The target is an alpha/beta hydrolase from Enterobacterales.

Target sequence: MKVIAIPGKVPATKTWIREVVDAAQIPSLDLYVHSFTAWQHPEADFNLVAELPHMPKANCDVVVAKSIGTLASLKSPNLEANHVIFIGVALSLYSESDKQHLQEMAASKPMLVIQQTADPFGAFAELQELLGQHATCVEVAGNDHLYNDFDELGRIIHGWLA

Starting minibinder sequence: MSEEKIQKAKNIFAKYAGPMVMNGDEELFVKLVREQLKKEGFSDEEIDEIIENRHDKFIKEIKEQI

Co-folded model of the target and the binder:
């Protein structure tokens, strides 16, 4: 199973997303974890538009993305996945056009959204209202945008992919 | 200002972060945050203190979370 993982803005999320995918116990895993070019220049502001040309250009079985990485994936038409897993969607960064695009993606392919009840960048209820007709939205406890229960995340992802 | 109010203000910054983080539109961002802080019961003095003295720290923390 070919998996492409798109982390959040900070380098620590590269390690984090690898732990999440490993916890999902995916058979015959072929994992690529993206690194944002901004990580080579940590004092410069992160610029999503500048990152988009450097996103993976590939077909994969699953894309897994975190936070701003969900928006990067959404804006990357040459990253084509059969299944989409978004964790901690940073909905407060989405324009209305981005939200419409997210709804269209959820309607066109299998999508799992894992969201904390009180995520400060987008509460679970907001994601459920936006996407619940098309995506599988799974609520997890939390209010800090961290998502550090790897056993819980792993079970949710494993069960959904099965 | 209580720790509870500080955390509520941080959450309001995160909720309206898009204009600032994605577009650099500080004027729109500050307008939206001021309006929501007022709805949540912050006084004009508390709002001014947050915007003048805490804004840069809250924005930095938000940029480090996403």
């Amino acid at each position: 199973m070919k998996v492409i993982a798109i982390p959040g803005k900070v380098p620590a999320t590269k390690t984090w997303i690898r732990e999440v995918v490993d916890a999902a116990q995916i058979p015959s895993l072929d994992l690529y974890v993206h690194s944002f070019t901004a990580w080579q220049h940590p004092e410069a502001d992160f610029n999503l538009v500048a990152e988009l040309p450097h996103m993976p250009k590939a077909n994969c079985d699953v894309v897994v993305a975190k936070s701003i990485g969900t928006l990067a994936s959404l804006k990357s038409p040459n990253l084509e996945a059969n299944h989409v897993i978004f964790i901690g969607v940073a909905l407060s960064l989405y324009s209305e056009s981005d939200k419409q695009h997210l709804q269209e993606m959820a309607a066109s392919k299998p999508m799992l959204v894992i969201q904390q009840t009180a995520d400060p960048f987008g509460a679970f209820a907001e994601l459920q209202e936006l996407l619940g007709q098309h995506a599988t939205c799974v609520e997890v406890a939390g209010n800090d945008h961290l998502y550090n229960d790897f056993d819980e995340l792993g079970r949710i992802i494993h069960g959904w992919l099965a | 200002m209580s720790e509870e109010k500080i955390q509520k203000a941080k959450n309001i910054f995160a909720k309206y972060a898009g204009p600032m983080v994605m577009n650099g539109d500080e004027e729109l961002f500050v307008k939206l945050v001021r309006e929501q802080l007022k709805k949540e019961g912050f006084s004009d003095e508390e709002i001014d203190e947050i915007i003048e003295n805490r804004h840069d720290k809250f924005i930095k923390e938000i940029k480090e979370q996403i």

Every structure and binding effect described here is computed, not measured.

## Candidate 1: E64N, Q65E

Both changes lie in the binder's third helix. E64 grazes target V10, while Q65 rests against target F121 and hydrogen-bonds to the backbone of target D144.

Were the binder to take on both, the predicted result would be improved binding. N64 brushes target K9 and V10, and E65 keeps the F121 contact but loses the hydrogen bond, so the contacts do not explain the gain. This candidate becomes the reference, the best design so far, on which further changes are made.

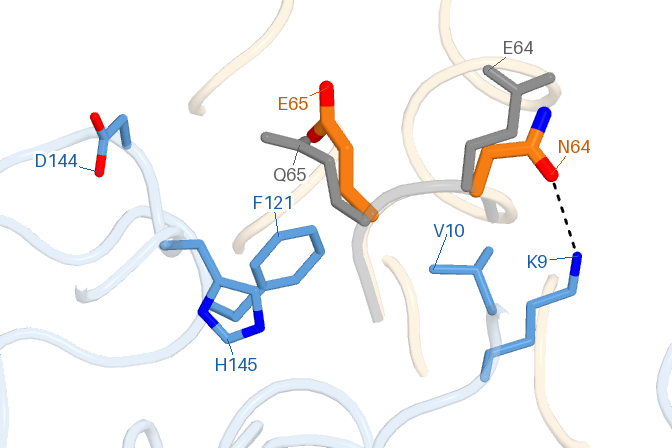
Q65E and E64N, with old side chains in gray, new ones in orange, and target K9, V10, F121, D144 and H145 in blue. Here and below, any dashes link polar atoms that lie close in one sampled model; some don't hold up in repeat predictions, and the text doesn't count them.

## Candidate 2: V21A, I66V

V21, in helix 1, leans on target L93. The binder's terminal I66 nestles against target K9, L93 and F121, and its backbone hydrogen-bonds to target K9, S67 and I68.

With the reference as the baseline, this pair sharply lowers predicted affinity and is dropped. No reliable bound arrangement emerges. Both side chains shrink, and a shorter residue 66 may underfill its site, though neither change is tested alone.

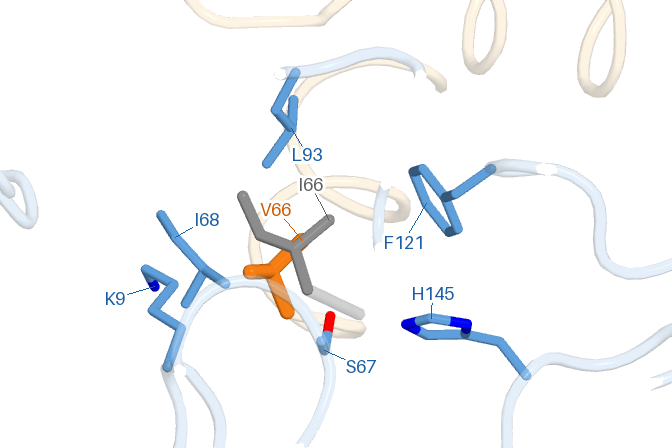
I66V overlaid on the reference pose, among target K9, S67, I68, L93 and F121.

## Candidate 3: H55F, F58L

H55 and F58 sit in helix 3, and neither has a lasting contact with the target.

Predicted binding after these changes: improved, and both join the reference. F55 and L58 also stay off the target, but binder N11 now meets target P120. The pair may alter how the binder's helices settle together, reshaping the interface indirectly.

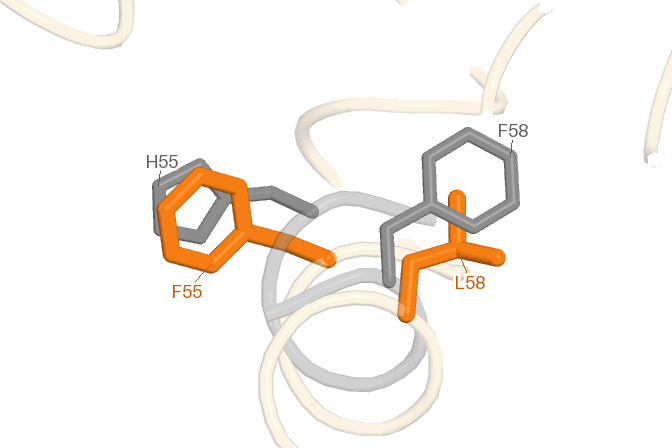
H55F and F58L, with no target residue near enough to draw.

## Candidate 4: G18H, N64L

G18, in helix 1, shares a backbone-to-backbone hydrogen bond with target S92. In the current reference, N64 hydrogen-bonds to target K9.

Introducing both changes is expected to lower binding greatly, so the reference stands. The binder cannot be placed with confidence. Glycine lets backbones approach closely, which a histidine ring may prevent, and leucine's side chain cannot form hydrogen bonds.

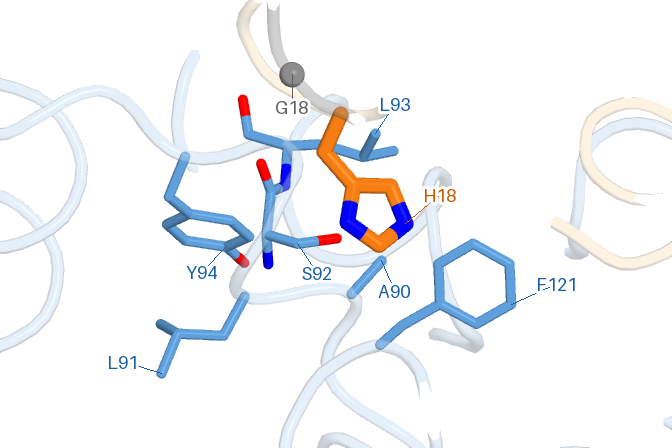
G18H superimposed on the reference pose, beside target L91, S92 and L93.

## Candidate 5: N11I, G18L, M22L

Along helix 1, N11 touches target P120, G18 bonds to target S92, and M22 lies against target L48 and L93.

This variant is predicted to bind far less strongly and is set aside. Its position on the target is uncertain. Crowding at position 18 is again a plausible cause, although the other two changes may contribute.

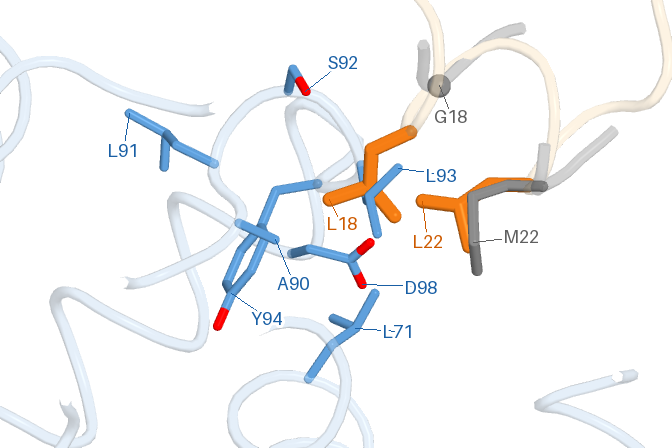
M22L and G18L laid onto the reference pose, near target L71, S92 and L93.

## Candidate 6: K15Q, A17V, M22W

In helix 1, K15 skims target S92 and P120, and A17 skims target S92, L93 and F121. M22 contacts target L48 and L93.

Were the binder to adopt all three, the computed result would be a large loss of binding, so none is kept. No convincing complex forms. Branched valine and rigid tryptophan may be too bulky where alanine and flexible methionine fit.

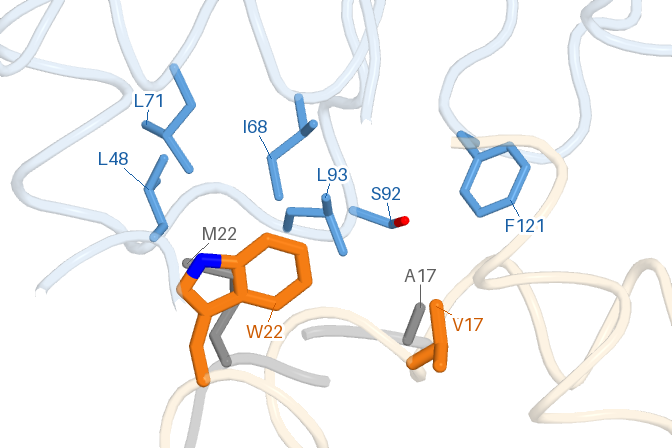
M22W and A17V overlaid on the reference pose, with target L48, L71, L93 and F121.

## Candidate 7: K15Y, V21Y

Two tyrosines enter helix 1, replacing K15, which lightly touches target S92 and P120, and V21, which meets target L93.

Against the reference, the pair lowers modelled affinity steeply and is discarded. The rings may crowd the interface or bury a hydroxyl without a partner, but there is no trustworthy pose to check this against.

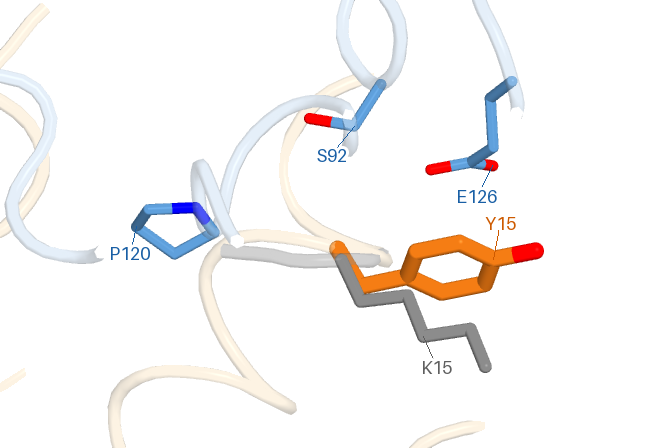
K15Y placed on the reference pose, near target S92, P120 and E126.

## Candidate 8: N11D, I62R

N11 sits against target P120, and I62, in helix 3, against the ring of target F121.

Expected binding after these changes: much reduced, and the reference is retained. The binder finds no dependable placement. Both changes bring charge to nonpolar contacts, where giving up surrounding water is likely to be costly.

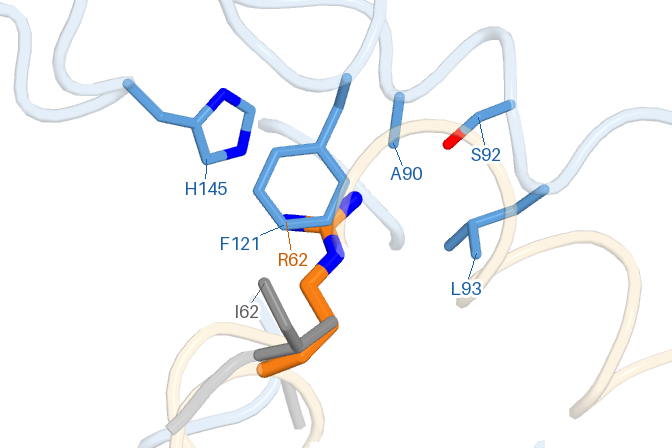
I62R superimposed on the reference pose, with target L93, F121 and H145.

## Candidate 9: A14I, K63W, N64W

A14, in helix 1, tucks against target P120 and F121, and its backbone hydrogen-bonds to target S92. In helix 3, K63 grazes target K9 and D45, and N64 bonds to that same lysine.

Introducing these three is predicted to cut binding severely, and none carries forward. The bound structure is unresolved. Every side chain grows, so crowding is a reasonable guess, particularly in the close quarters around position 14.

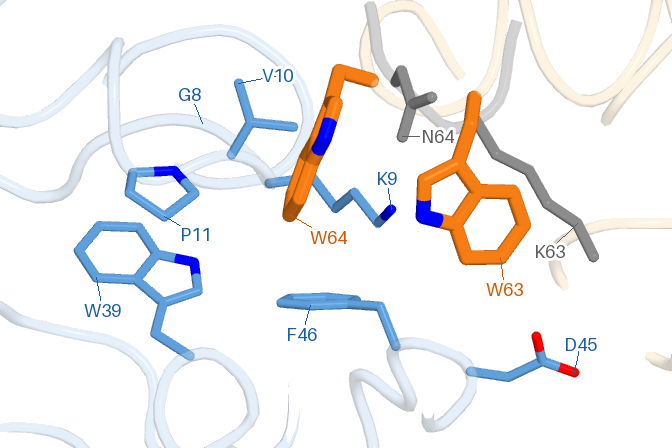
K63W and N64W laid onto the reference pose, near target K9, V10 and D45.

## Candidate 10: K15R, A17R, E65G

K15 and A17 make only glancing contacts around target S92. E65 lies against target F121, and its backbone now hydrogen-bonds to target H145.

The variant is expected to bind much less strongly and is not kept. No clear binding mode appears. Arginine may be too large for position 17, while glycine removes side-chain packing and may loosen the end of helix 3.

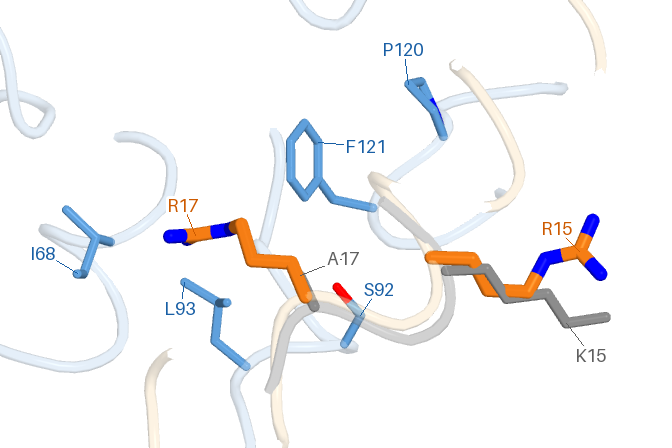
K15R and A17R overlaid on the reference pose, beside target S92, L93, P120 and F121.

## Candidate 11: K15L, I66Q

K15 only brushes target S92 and P120, whereas I66 is surrounded by target K9, I68, L93 and F121.

Were the binder to take on this pair, it would suffer a large predicted loss of binding, so the reference holds. Its placement becomes unreliable. Polar glutamine is probably a poor match for the mostly hydrophobic surroundings of position 66.

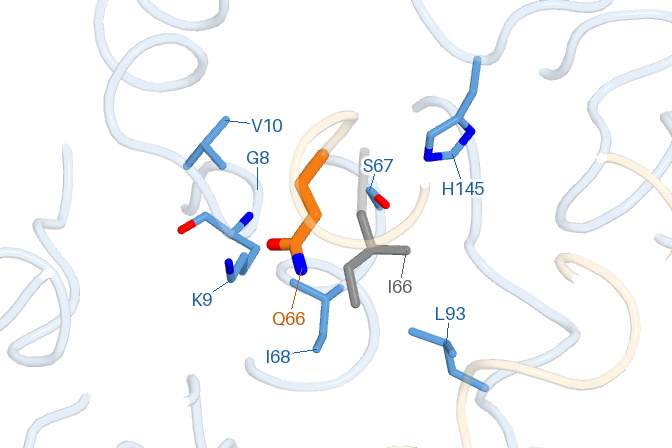
I66Q placed on the reference pose, among target K9, S67, I68 and L93.

## Candidate 12: K63R, N64R

K63 lies just within reach of target K9 and D45, and N64 hydrogen-bonds to target K9.

Relative to the reference, the two arginines greatly lower computed affinity and are dropped. R63 keeps the same faint contacts, while R64 loses the hydrogen bond and merely skims target K9 and V10. That loss, with added positive charge beside a lysine, may account for the decline.

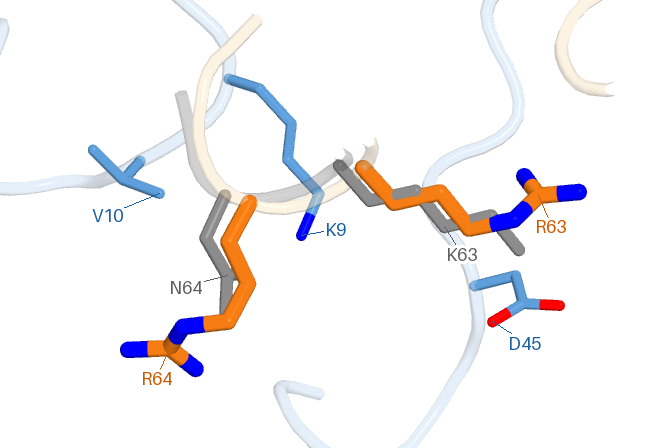
K63R and N64R beside target K9, V10 and D45.

## Candidate 13: N64E, I66E

N64, bonded to target K9, returns to its starting glutamate. I66, seated among target K9, I68, L93 and F121, becomes glutamate too.

Modelled binding after the two changes: far weaker, and neither is retained. No credible pose is found. Burying a carboxylate at position 66 is the likelier problem, since the starting design accommodates E64.

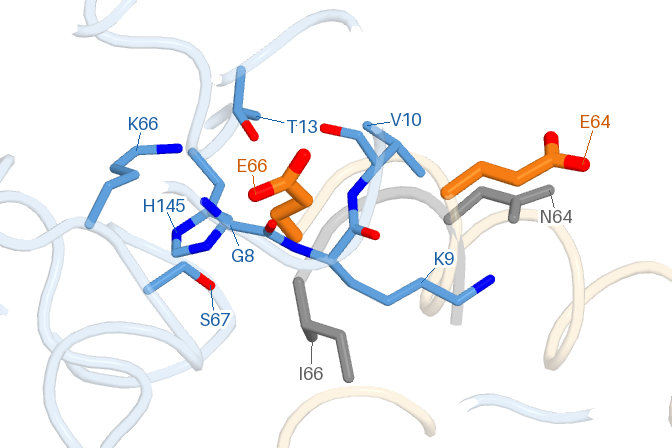
I66E and N64E superimposed on the reference pose, near target K9, V10, S67 and H145.

## Candidate 14: K15L, K63R, N64D

K15 grazes target S92 and P120, K63 grazes target K9 and D45, and N64 hydrogen-bonds to target K9.

Introducing this trio is expected to weaken binding greatly, leaving the reference in place. D64 forms a salt bridge with target K9, while L15 and R63 touch the target only lightly. These contacts do not explain the loss, but they show that a new salt bridge need not mean a better design.

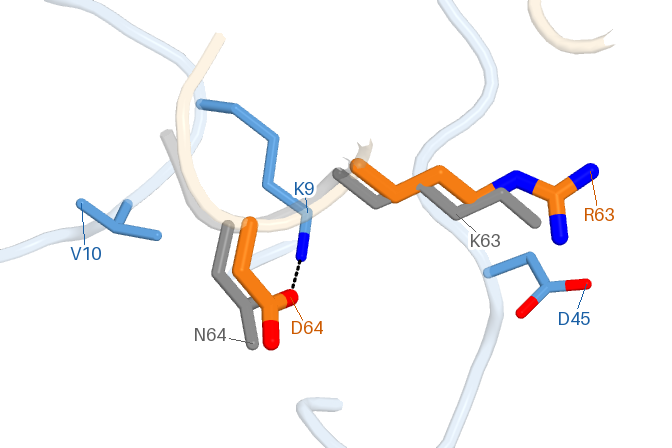
N64D and K63R with target K9, V10 and D45.

## Candidate 15: V33A, E65Q

V33, in helix 2, makes no sustained target contact. E65, which touches target F121 and bonds through its backbone to target H145, reverts to glutamine.

This variant is predicted to bind less strongly and is set aside. Q65 keeps the F121 contact but bonds to the backbone of target D144 instead of H145. A33 stays off the target, and binder N11 loses target P120. Either the reversion or looser packing within the binder could be responsible.

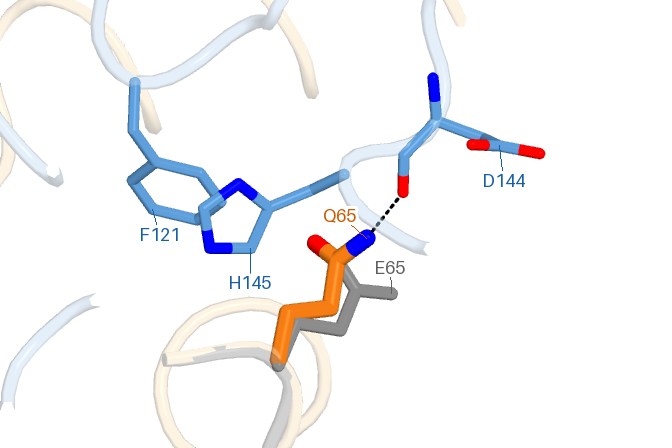
E65Q beside target F121, D144 and H145.

## Candidate 16: A14D, M22E

A14 fits against target P120 and F121 and bonds through its backbone to target S92. M22 rests on target L48 and L93.

Were both to become acidic, the modelled result would be a major loss of binding, so neither change is kept. The complex has no well-defined arrangement. These nonpolar patches probably offer little to compensate for burying a charge.

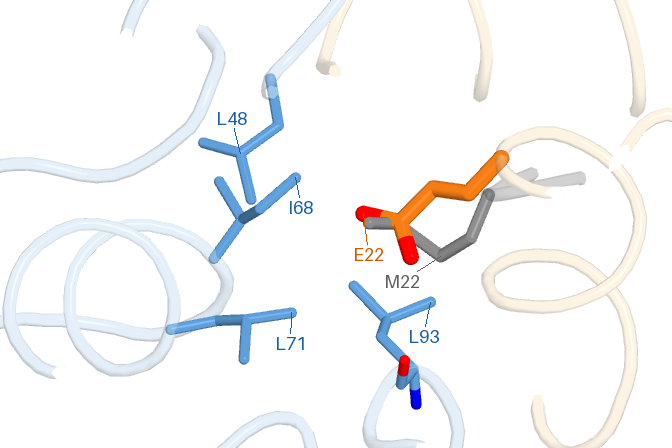
M22E laid onto the reference pose, facing target L48, I68, L71 and L93.

## Candidate 17: I62T, E65Y

I62 and E65 both press on target F121, and the E65 backbone bonds to target H145.

With the reference as the baseline, these changes lower predicted affinity drastically and are discarded. The new contacts cannot be assigned reliably. Threonine offers less hydrophobic surface and tyrosine adds bulk, so either might disturb the fit around target F121.

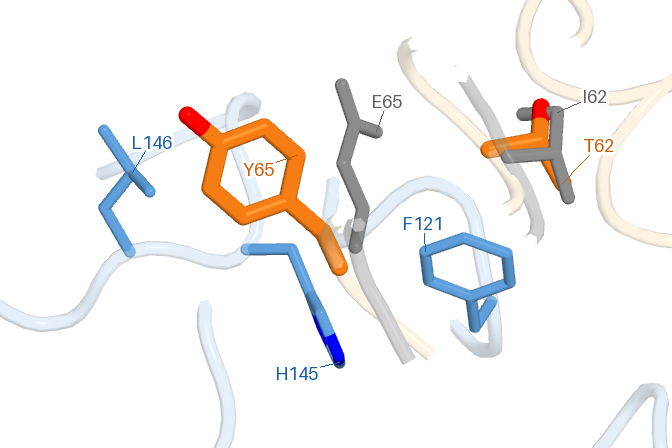
E65Y and I62T with target F121, H145 and L146.

## Candidate 18: V21Q, K63D

V21 contacts target L93, while K63 only skims target K9 and D45.

Computed binding after this pair: reduced, so the reference stays. Q21 still meets target L93 and adds a hydrogen bond to target K9, with which D63 forms a salt bridge. However, binder N64 loses its bond to that lysine, and binder I66 no longer packs against target I68. The new polar contacts may not repay their cost in displaced water and rearrangement.

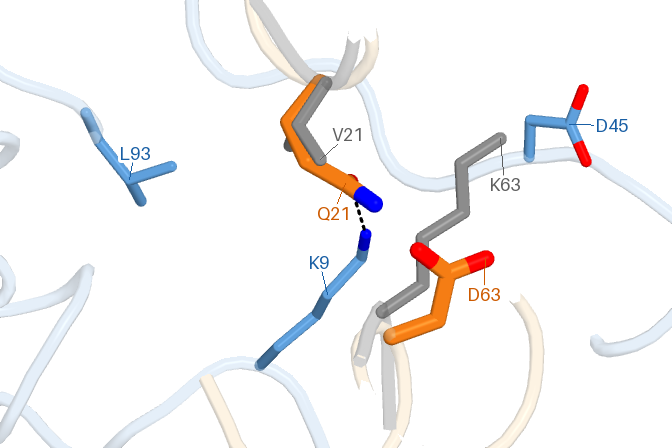
V21Q and K63D near target K9, D45 and L93.

## Candidate 19: P19I, V21F, K63S

P19, in helix 1, has no persistent target contact. V21 leans on target L93, and K63 brushes target K9 and D45.

The variant is predicted to bind more strongly and becomes the reference. S63 hydrogen-bonds to target K9 through both backbone and side chain, while binder N64 gives up its bond there. Neither I19 nor F21 holds a steady target contact, but binder A17 now settles against target F121. Serine may suit the lysine, and replacing proline may regularize helix 1, though no single change can be credited.

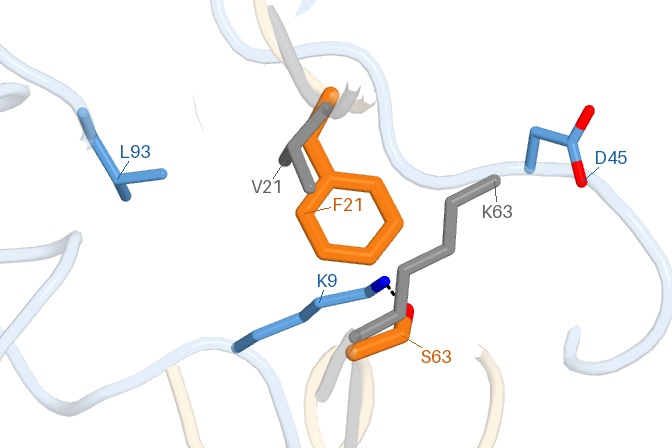
K63S and V21F with target K9, D45 and L93.

## What the target favors

The best design overall is candidate 19, which carries P19I, V21F, H55F, F58L, K63S, E64N and Q65E. It is predicted to bind far better than the starting design, with a confidently modelled interface.

Final sequence: MSEEKIQKAKNIFAKYAGIMFMNGDEELFVKLVREQLKKEGFSDEEIDEIIENRFDKLIKEISNEI

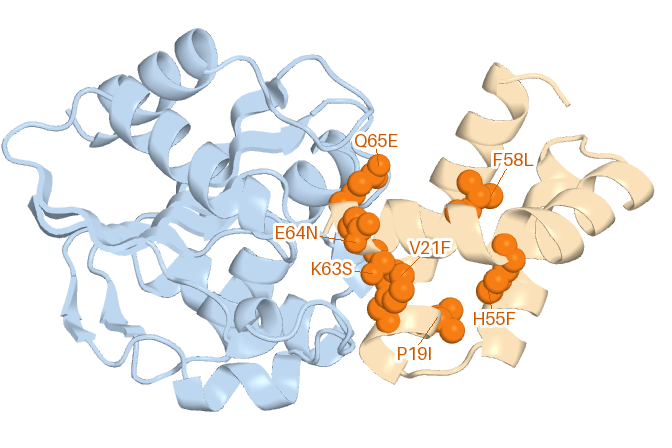
The final complex, with the target in pale blue, the binder in pale orange, and side chains that differ from the start as orange spheres.

The predictions favor a close, mostly nonpolar fit supported by backbone hydrogen bonds. Because the changes come in groups, each preference is an inference.

In helix 1, they favor small residues: A14 and A17 against target F121, and G18 beside the backbone of target S92. On either side, N11 meets target P120 and flexible, hydrophobic M22 covers target L48 and L93.

At the binder's other end, they favor hydrophobic I62 and the long side chain of E65 against target F121, with small, neutral, polar residues at 63 and 64 near target K9. Terminal I66 combines hydrophobic packing with backbone bonds to target K9, S67 and I68, and every candidate that replaces it fares far worse. Hydrophobic replacements at 19, 21, 55 and 58 accompany predicted gains without steady target contacts of their own.

The predictions argue against bulk at binder positions 14, 17 and 18, charge at 14, 22, 62 and 66, and relying on a salt bridge to target K9 to improve a design.